The target was a Peptidase A2 domain-containing protein.

Target sequence: MKKMKFDYIKIGPHKRPIIPVRLSYKNSAVNVPALIDSGADFNVFHLSIAKDLGLSLNMDKPIIFGGVGEKSQKLTGFLAVLDLMIYNRGESVSFSTPIVFTNDIPSNGFSLLGEIGFFDHLGQISFFYKRGKINLEV

Starting minibinder: MRFRELRMSRRKARQLFERIREDGNVAPADLSVAEMRITDDGDVVLTFPDDDPTFPVLERILKSLQ

Modelled complex:
Amino acid sequence: MKKMKFDYIKIGPHKRPIIPVRLSYKNSAVNVPALIDSGADFNVFHLSIAKDLGLSLNMDKPIIFGGVGEKSQKLTGFLAVLDLMIYNRGESVSFSTPIVFTNDIPSNGFSLLGEIGFFDHLGQISFFYKRGKINLEV
Amino acid sequence: MRFRELRMSRRKARQLFERIREDGNVAPADLSVAEMRITDDGDVVLTFPDDDPTFPVLERILKSLQ
């Protein structure tokens, strides 16, 4: 079990539990700031990241998924199973996880770490909002 | 029937996705899943078009899990 500590990130007037993750595919990797979001059913990343990774997405076979936002609106995207690495200050942990790549999240919004494929790998997560800290046990 | 479903617990879903990476019969970036959702009971459901070649491969992996 690894213990990792992160800081909340200030976004305008808000503090958000955004952590760095790294997605890897073949010889490519992309570092992504991603929002820890227990209200998201799945990991949902911007489609542009799939391009940066060199994924060959079949545009004729989109996936329908939900669990993003309060109204449970169904969205479309493209599913891949990739290695996701959580890292900070020389500590890291990686696991294979489903990622849905989509344009249905706003371009100024963050990619999301959701219940299936992120939270279900954690032993514990603690949010210390007033101290601005997040502790993960993986 | 136009679609087929695989329904599994959250634990088995995690194991399935780990096994897809290790299994040479399904490329991680070529998944032909039409829908992915969590049921009210907390299970994960993957939906496939009828006759999709990915379904029998994932079904075999799923049945091999404990």

All structures and outcomes described here were predicted by computation, and none was measured in an experiment.

## Mutant 1: I20M+M36W

The binder's I20, in the first helix, rested on target V81. Its M36, in the second strand, lay against target F42, I63 and L79 and formed a backbone hydrogen bond with I64. The pair of replacements was expected to hurt greatly, so the starting design remained the incumbent, the best so far. No reliable binding arrangement emerged. Tryptophan may have been too bulky, although I20M could also have contributed.

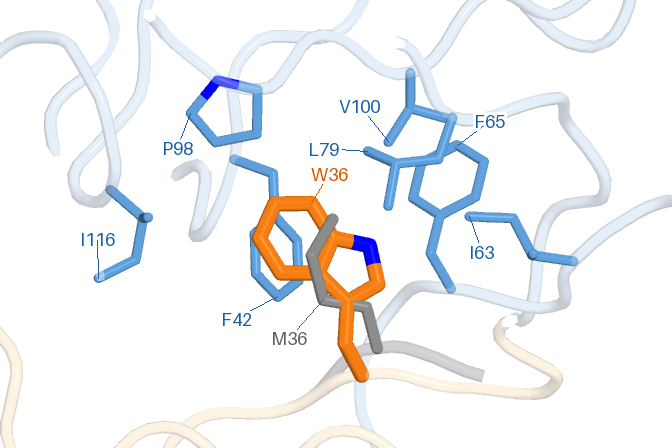
M36W near target F42, I63 and L79, with the old side chain in gray, the new one in orange and target residues in blue. In every panel, a dashed line is a polar contact in that particular model; only those that persist from model to model count as bonds in the text.

## Mutant 2: R10K+E18N+D30T+E35L

Binder R10 formed a salt bridge with target E115 and touched I116, while binder E35 paired with target K74 and lay against I64. The binder's E18 and D30 only grazed the target. A large loss was predicted, and the mutant could not be placed with confidence. Leucine cannot form the salt bridge to K74, which offered one possible explanation among four simultaneous changes.

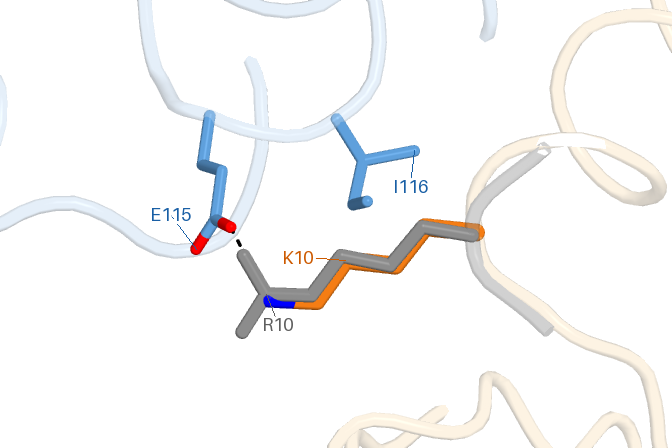
R10K beside target E115 and I116.

## Mutant 3: R10Q+I20L+I38G+D52G

Binder I38, in the second strand, sat against target D41, F42 and I116. Binder R10 and I20 met target E115 and V81 respectively, and the loop residue D52 had no lasting contact. The combination was expected to hurt, and its position on the target was uncertain. Glutamine removed a positive charge and glycine an entire hydrophobic side chain, so either could have been costly.

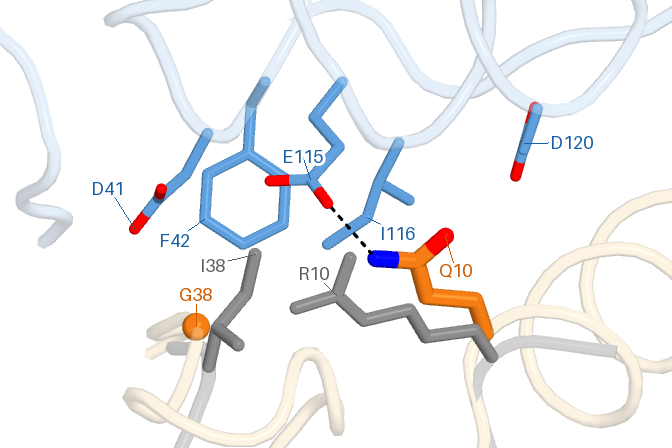
R10Q and I38G with target D41, F42, E115 and I116.

## Mutant 4: F17L+E35I

The ring of binder F17, in the first helix, covered target V81 and P98, and binder E35 contacted target I64 and K74. Replacing both was expected to hurt badly. Without a dependable complex to inspect, the loss of the aromatic surface and the loss of the salt bridge were both plausible causes.

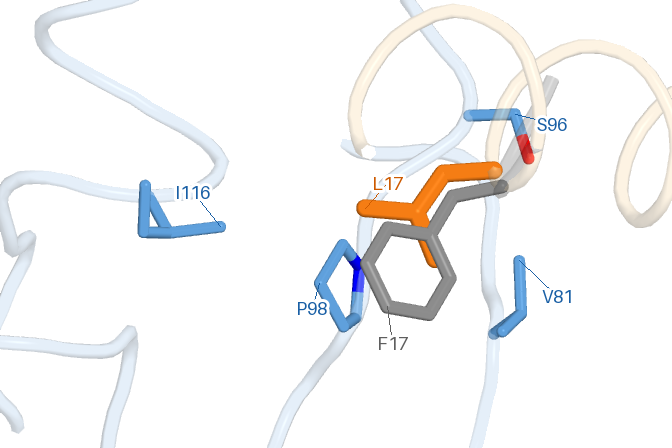
F17L overlaid on the earlier design's pose, near target V81 and P98.

## Mutant 5: R10K

This single replacement altered the first-helix arginine that paired with target E115 and leaned on I116. It was expected to help, and the mutant became the incumbent. Lysine kept both interactions and also packed against E115, so its slimmer, flexible side chain may have fitted better while supplying the same charge. By inference, the trouble in mutant 2 lay with the accompanying replacements.

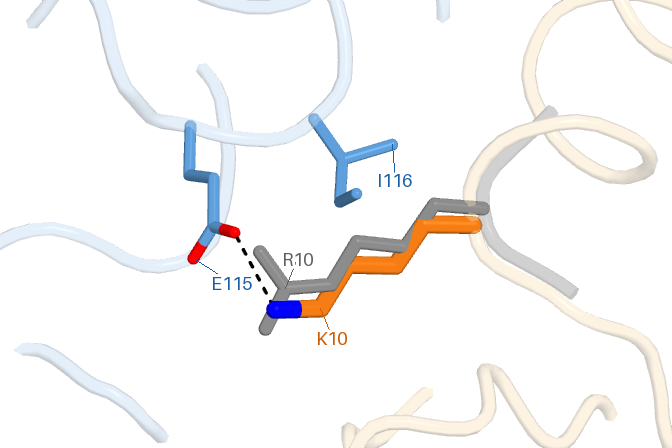
R10K next to target E115 and I116.

## Mutant 6: V33P+M36L

In the incumbent, the loop residue V33 touched target I63 and L79, and M36 touched target F42 and I63 while bonding to the I64 backbone. Together the replacements were expected to help, and both were carried forward.

P33 kept the valine's partners. L36 retained F42 and the backbone bond, though not I63, and binder R21 gained contact with target V81. Proline may have stiffened the loop leading into the strand, but its effect could not be separated from that of leucine.

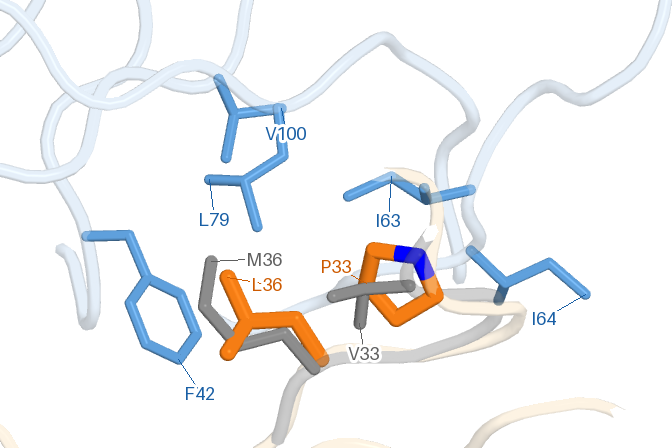
V33P and M36L among target F42, I63, I64 and L79.

## Mutant 7: L36I

Binder L36, which rested on target F42 and bonded to the I64 backbone, was exchanged for its isomer. This was expected to hurt, so leucine stayed. Isoleucine made the same contacts, which therefore did not explain the difference. Branching nearer the backbone may have suited the site less well, suggesting that shape mattered as well as hydrophobicity.

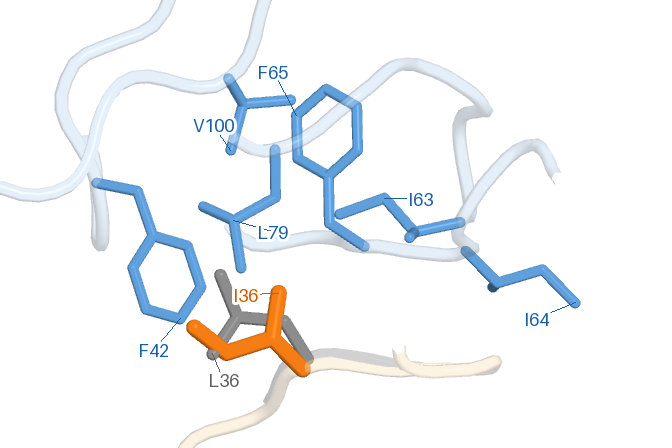
L36I near target F42, I63 and I64.

## Mutant 8: L31R+P33S

Both binder loop residues lay against target L79, and P33 also reached I63. The replacements were expected to hurt severely, and no trustworthy pose was found. A charged arginine and a small polar serine probably made poor cover for this hydrophobic patch, and serine also gave up proline's rigidity.

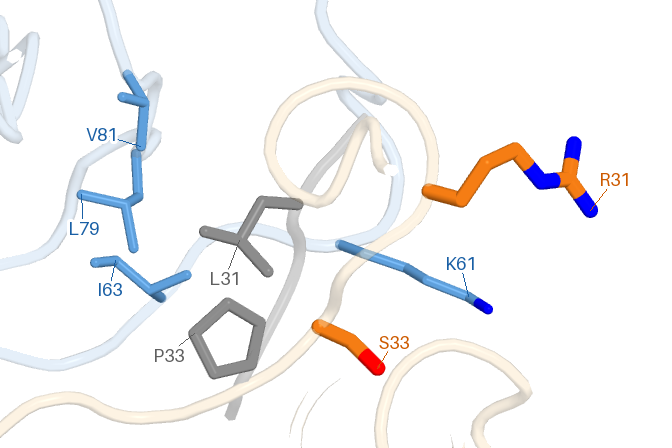
L31R and P33S overlaid on the earlier design's pose, beside target I63 and L79.

## Mutant 9: F17Y+E18R+A34T+I38L

In the binder's first helix, F17 touched target V81 and P98, and E18 hydrogen-bonded to target H121. In its second strand, A34 bonded to the backbone of target I64, and I38 met target D41, F42 and I116. The set was expected to help, and all four replacements entered the incumbent.

Y17 added contacts with target S96 and I116, whereas R18 lost the H121 bond and only brushed S96. T34 and L38 preserved their predecessors' contacts. Elsewhere, binder R14 gained a salt bridge to target D120 and a hydrogen bond to its backbone, binder L36 reached target I63, and binder K10 stopped packing against target E115. The new pairing with D120 may have contributed, but no single replacement could be credited.

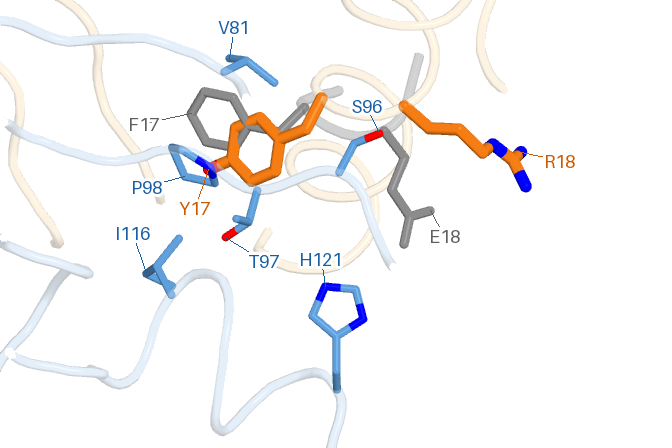
F17Y and E18R with target V81, S96, P98, I116 and H121.

## Mutant 10: I20V+A29G+T34V+R37E

Binder I20 rested on target V81, binder A29 and T34 made backbone bonds to target S56 and I64 respectively, and binder R37 skimmed target F42. These changes were expected to hurt considerably.

The shorter V20 scarcely reached V81 and G29 lost the S56 bond, while V34 and E37 behaved much as before. Binder Y17 lost target S96 and I116, and binder R21 lost target Y25, although binder P28 gained a backbone bond to target V81. Looser helix packing and a more flexible loop were possible causes.

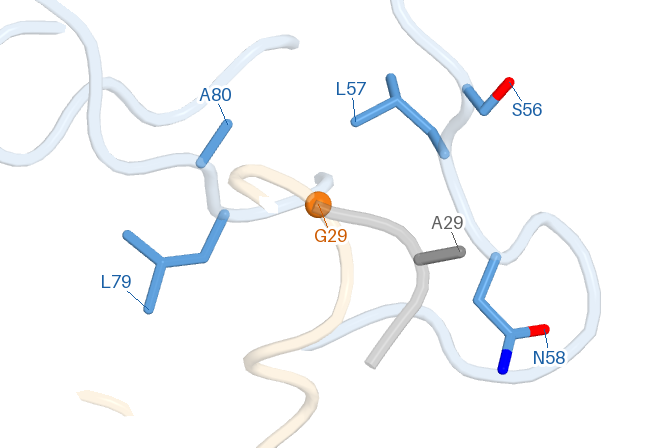
A29G beside target S56, L57, N58 and L79.

## Mutant 11: R21K+L36K

Binder R21, in the first helix, stretched across target Y25, V81, L82 and S96 and formed a salt bridge with D83. Binder L36 sat on target F42 and I63. The two lysines were expected to hurt greatly, and the binding arrangement was left unresolved. Burying a charge at position 36 was probably unfavorable, and lysine at 21 lacked arginine's broad, flat end.

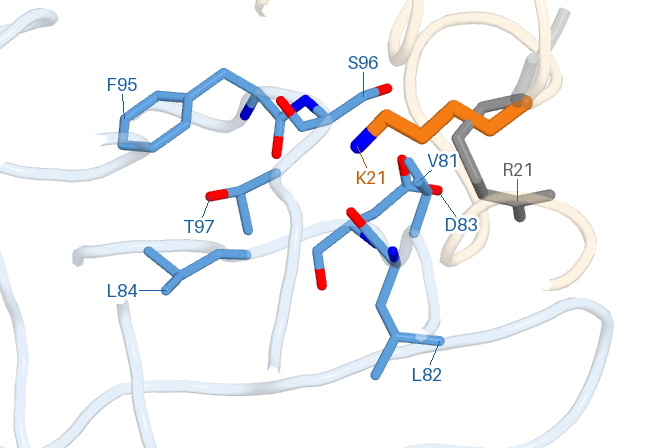
R21K overlaid on the earlier design's pose, near target V81, L82, D83 and S96.

## Mutant 12: Y17H+I20L

These binder residues, about a helical turn apart, shared target V81, and Y17 also touched S96, P98 and I116. The prediction was a steep decline, with no convincing placement on the target. Histidine's smaller, more polar ring may have matched this surface poorly. However, I20L had also appeared in mutant 3 and remained a suspect.

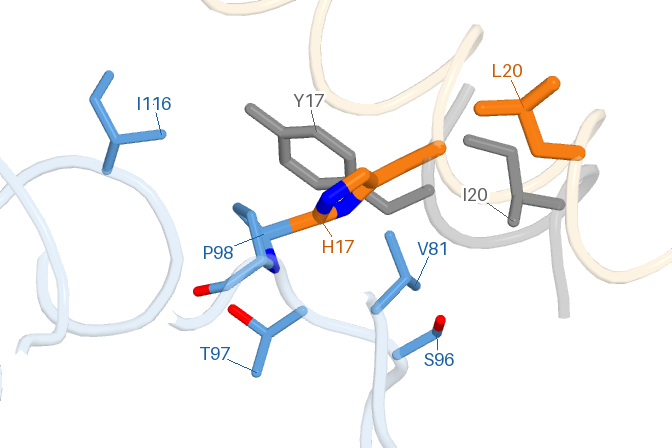
Y17H and I20L facing target V81, S96, P98 and I116.

## Mutant 13: R18M+T34S

Binder R18 made only glancing contact with target S96, and binder T34 bonded to target I64 through its backbone. The pair was expected to hurt substantially. Both interactions survived, while binder Y17 traded its contact with target I116 for a hydrogen bond to D120. These shifts did not readily explain so large a drop. Serine favors strands less than threonine does, so the cause may have lain within the binder.

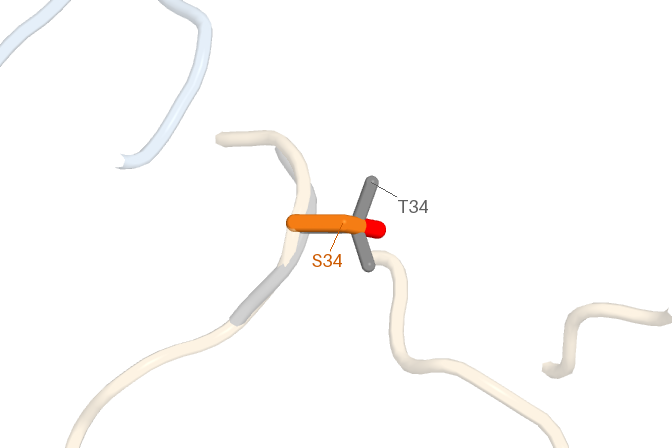
T34S, with no target residue near enough to be drawn.

## Mutant 14: Y17K+L36Q

Binder Y17 covered the target surface around V81 and P98, and binder L36 the surface at F42 and I63. This mutant was expected to hurt badly and yielded no reliable complex. Both replacements introduced polar groups at largely hydrophobic sites, where shedding water probably cost more than any new interaction could repay.

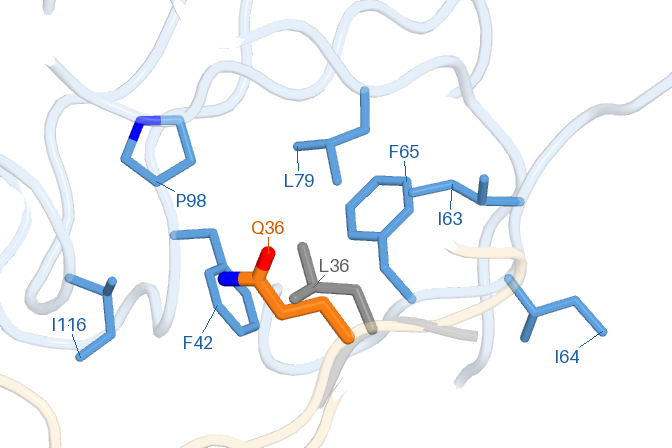
L36Q overlaid on the earlier design's pose, near target F42, I63 and I64.

## Mutant 15: R21A+P33L

Binder R21 joined its salt bridge to target D83 with packing on Y25, V81, L82 and S96, while binder P33 touched target I63 and L79. A large loss was predicted. A21 had no salt bridge and hardly reached V81 and S96. L33 kept proline's partners, but neighboring S32 lost contact with target K61. Removing the arginine was the likelier cause, though the loop change may have added to it.

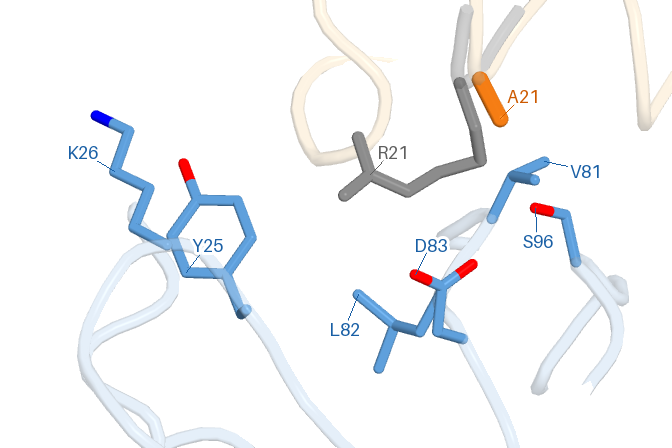
R21A with target Y25, V81, L82, D83 and S96.

## Mutant 16: Y17R+A29S+L31Q+E35Q

Binder Y17 lay on the patch around target V81 and P98. The binder's A29 bonded to the target S56 backbone, its L31 touched target L79, and its E35 met target I64 and K74. The set was expected to hurt severely, and its pose could not be established. It put polar groups at two hydrophobic sites and neutralized a salt-bridge partner, so several losses may have accumulated.

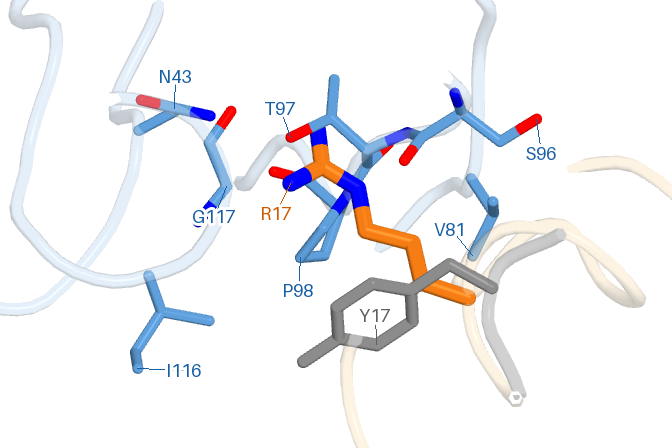
Y17R overlaid on the earlier design's pose, near target V81, S96, P98 and I116.

## Mutant 17: Y17F+E59R

Binder Y17 contacted target V81, S96, P98 and I116, whereas E59, in the binder's second helix, had no persistent target partner. The pair was expected to help, and both replacements joined the incumbent.

F17 touched only V81 and P98, and R59 made no stable contact, so the contacts did not account for the gain. The tyrosine hydroxyl seemed dispensable, and mutant 9 may have owed its advantage to its other replacements. The charge reversal at 59 might also have acted through the binder's fold or overall charge.

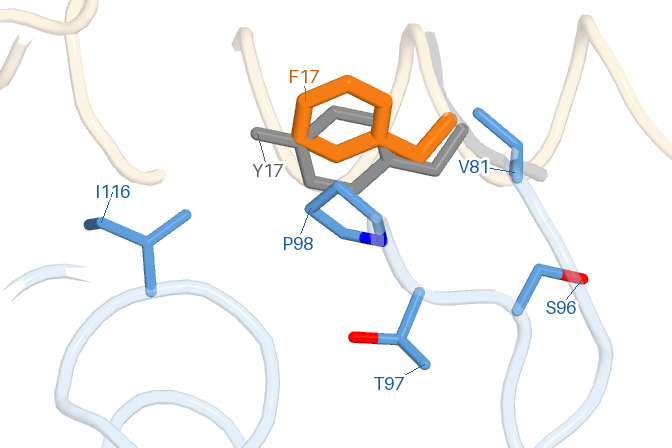
Y17F beside target V81, S96, P98 and I116.

## Mutant 18: E22N+D30N

Neither E22, in the binder's first helix, nor D30, in the following loop, touched the target consistently. Neutralizing them was expected to hurt, and the incumbent stood.

N30 settled against target L57 and N58, and binder L31 gained a backbone bond to target L79. Binder A29 lost its bond to target S56 and touched target Y25, which binder R21 no longer reached. The loop had apparently shifted, and its new contacts may have been worth less than those they displaced.

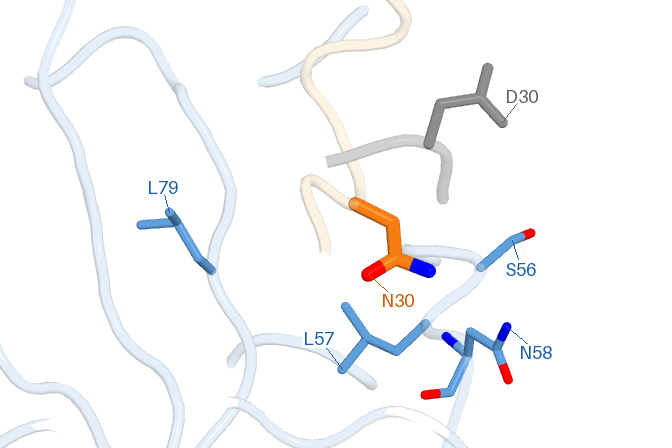
D30N with the old binder overlaid on the new pose, near target S56, L57, N58 and L79.

## What the predictions favored

The best design overall was mutant 17, predicted to be far better than the start. It carried R10K+E18R+V33P+A34T+M36L+I38L+E59R.

Final sequence: MRFRELRMSKRKARQLFRRIREDGNVAPADLSPTELRLTDDGDVVLTFPDDDPTFPVLRRILKSLQ

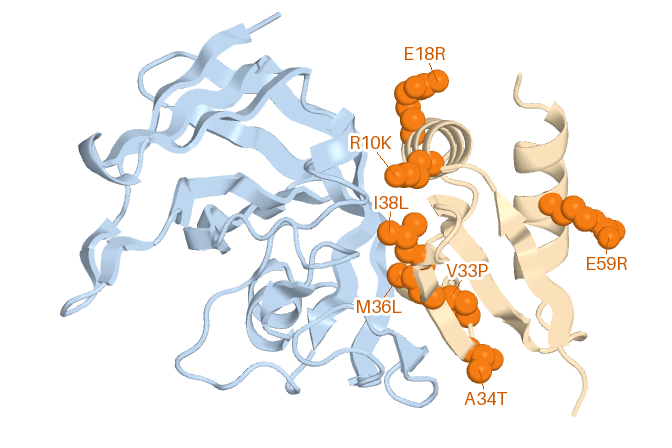
The whole final complex, with the target in pale blue, the binder in pale orange and side chains that differ from the start as orange spheres.

The predictions favored a binder strand whose positions 34 and 36 hydrogen-bonded to the backbone of target I64, with hydrophobic side chains alongside. Binder L31 and P33 covered target L79, with P33 also on I63. Binder L36 and L38 met target F42, and binder L38 and V44 met target I116. Leucine was preferred to isoleucine at 36. On the first helix, the favored designs had phenylalanine or tyrosine at 17 and isoleucine at 20, both against target V81.

Complementary charges accompanied this packing: binder K10, R14, R21 and E35 paired with target E115, D120, D83 and K74 respectively. Lysine at 10 was the only gain isolated by a single replacement, and most other preferences were inferred from combined changes.

The predictions disfavored mutants with charged or strongly polar residues at binder positions 17, 31 or 36, tryptophan at 36, shortened side chains at 20, 21 or 38, or no acid at 35. They favored keeping the backbone pairing, covering the hydrophobic patches with well-fitting side chains, and preserving the salt bridges around them.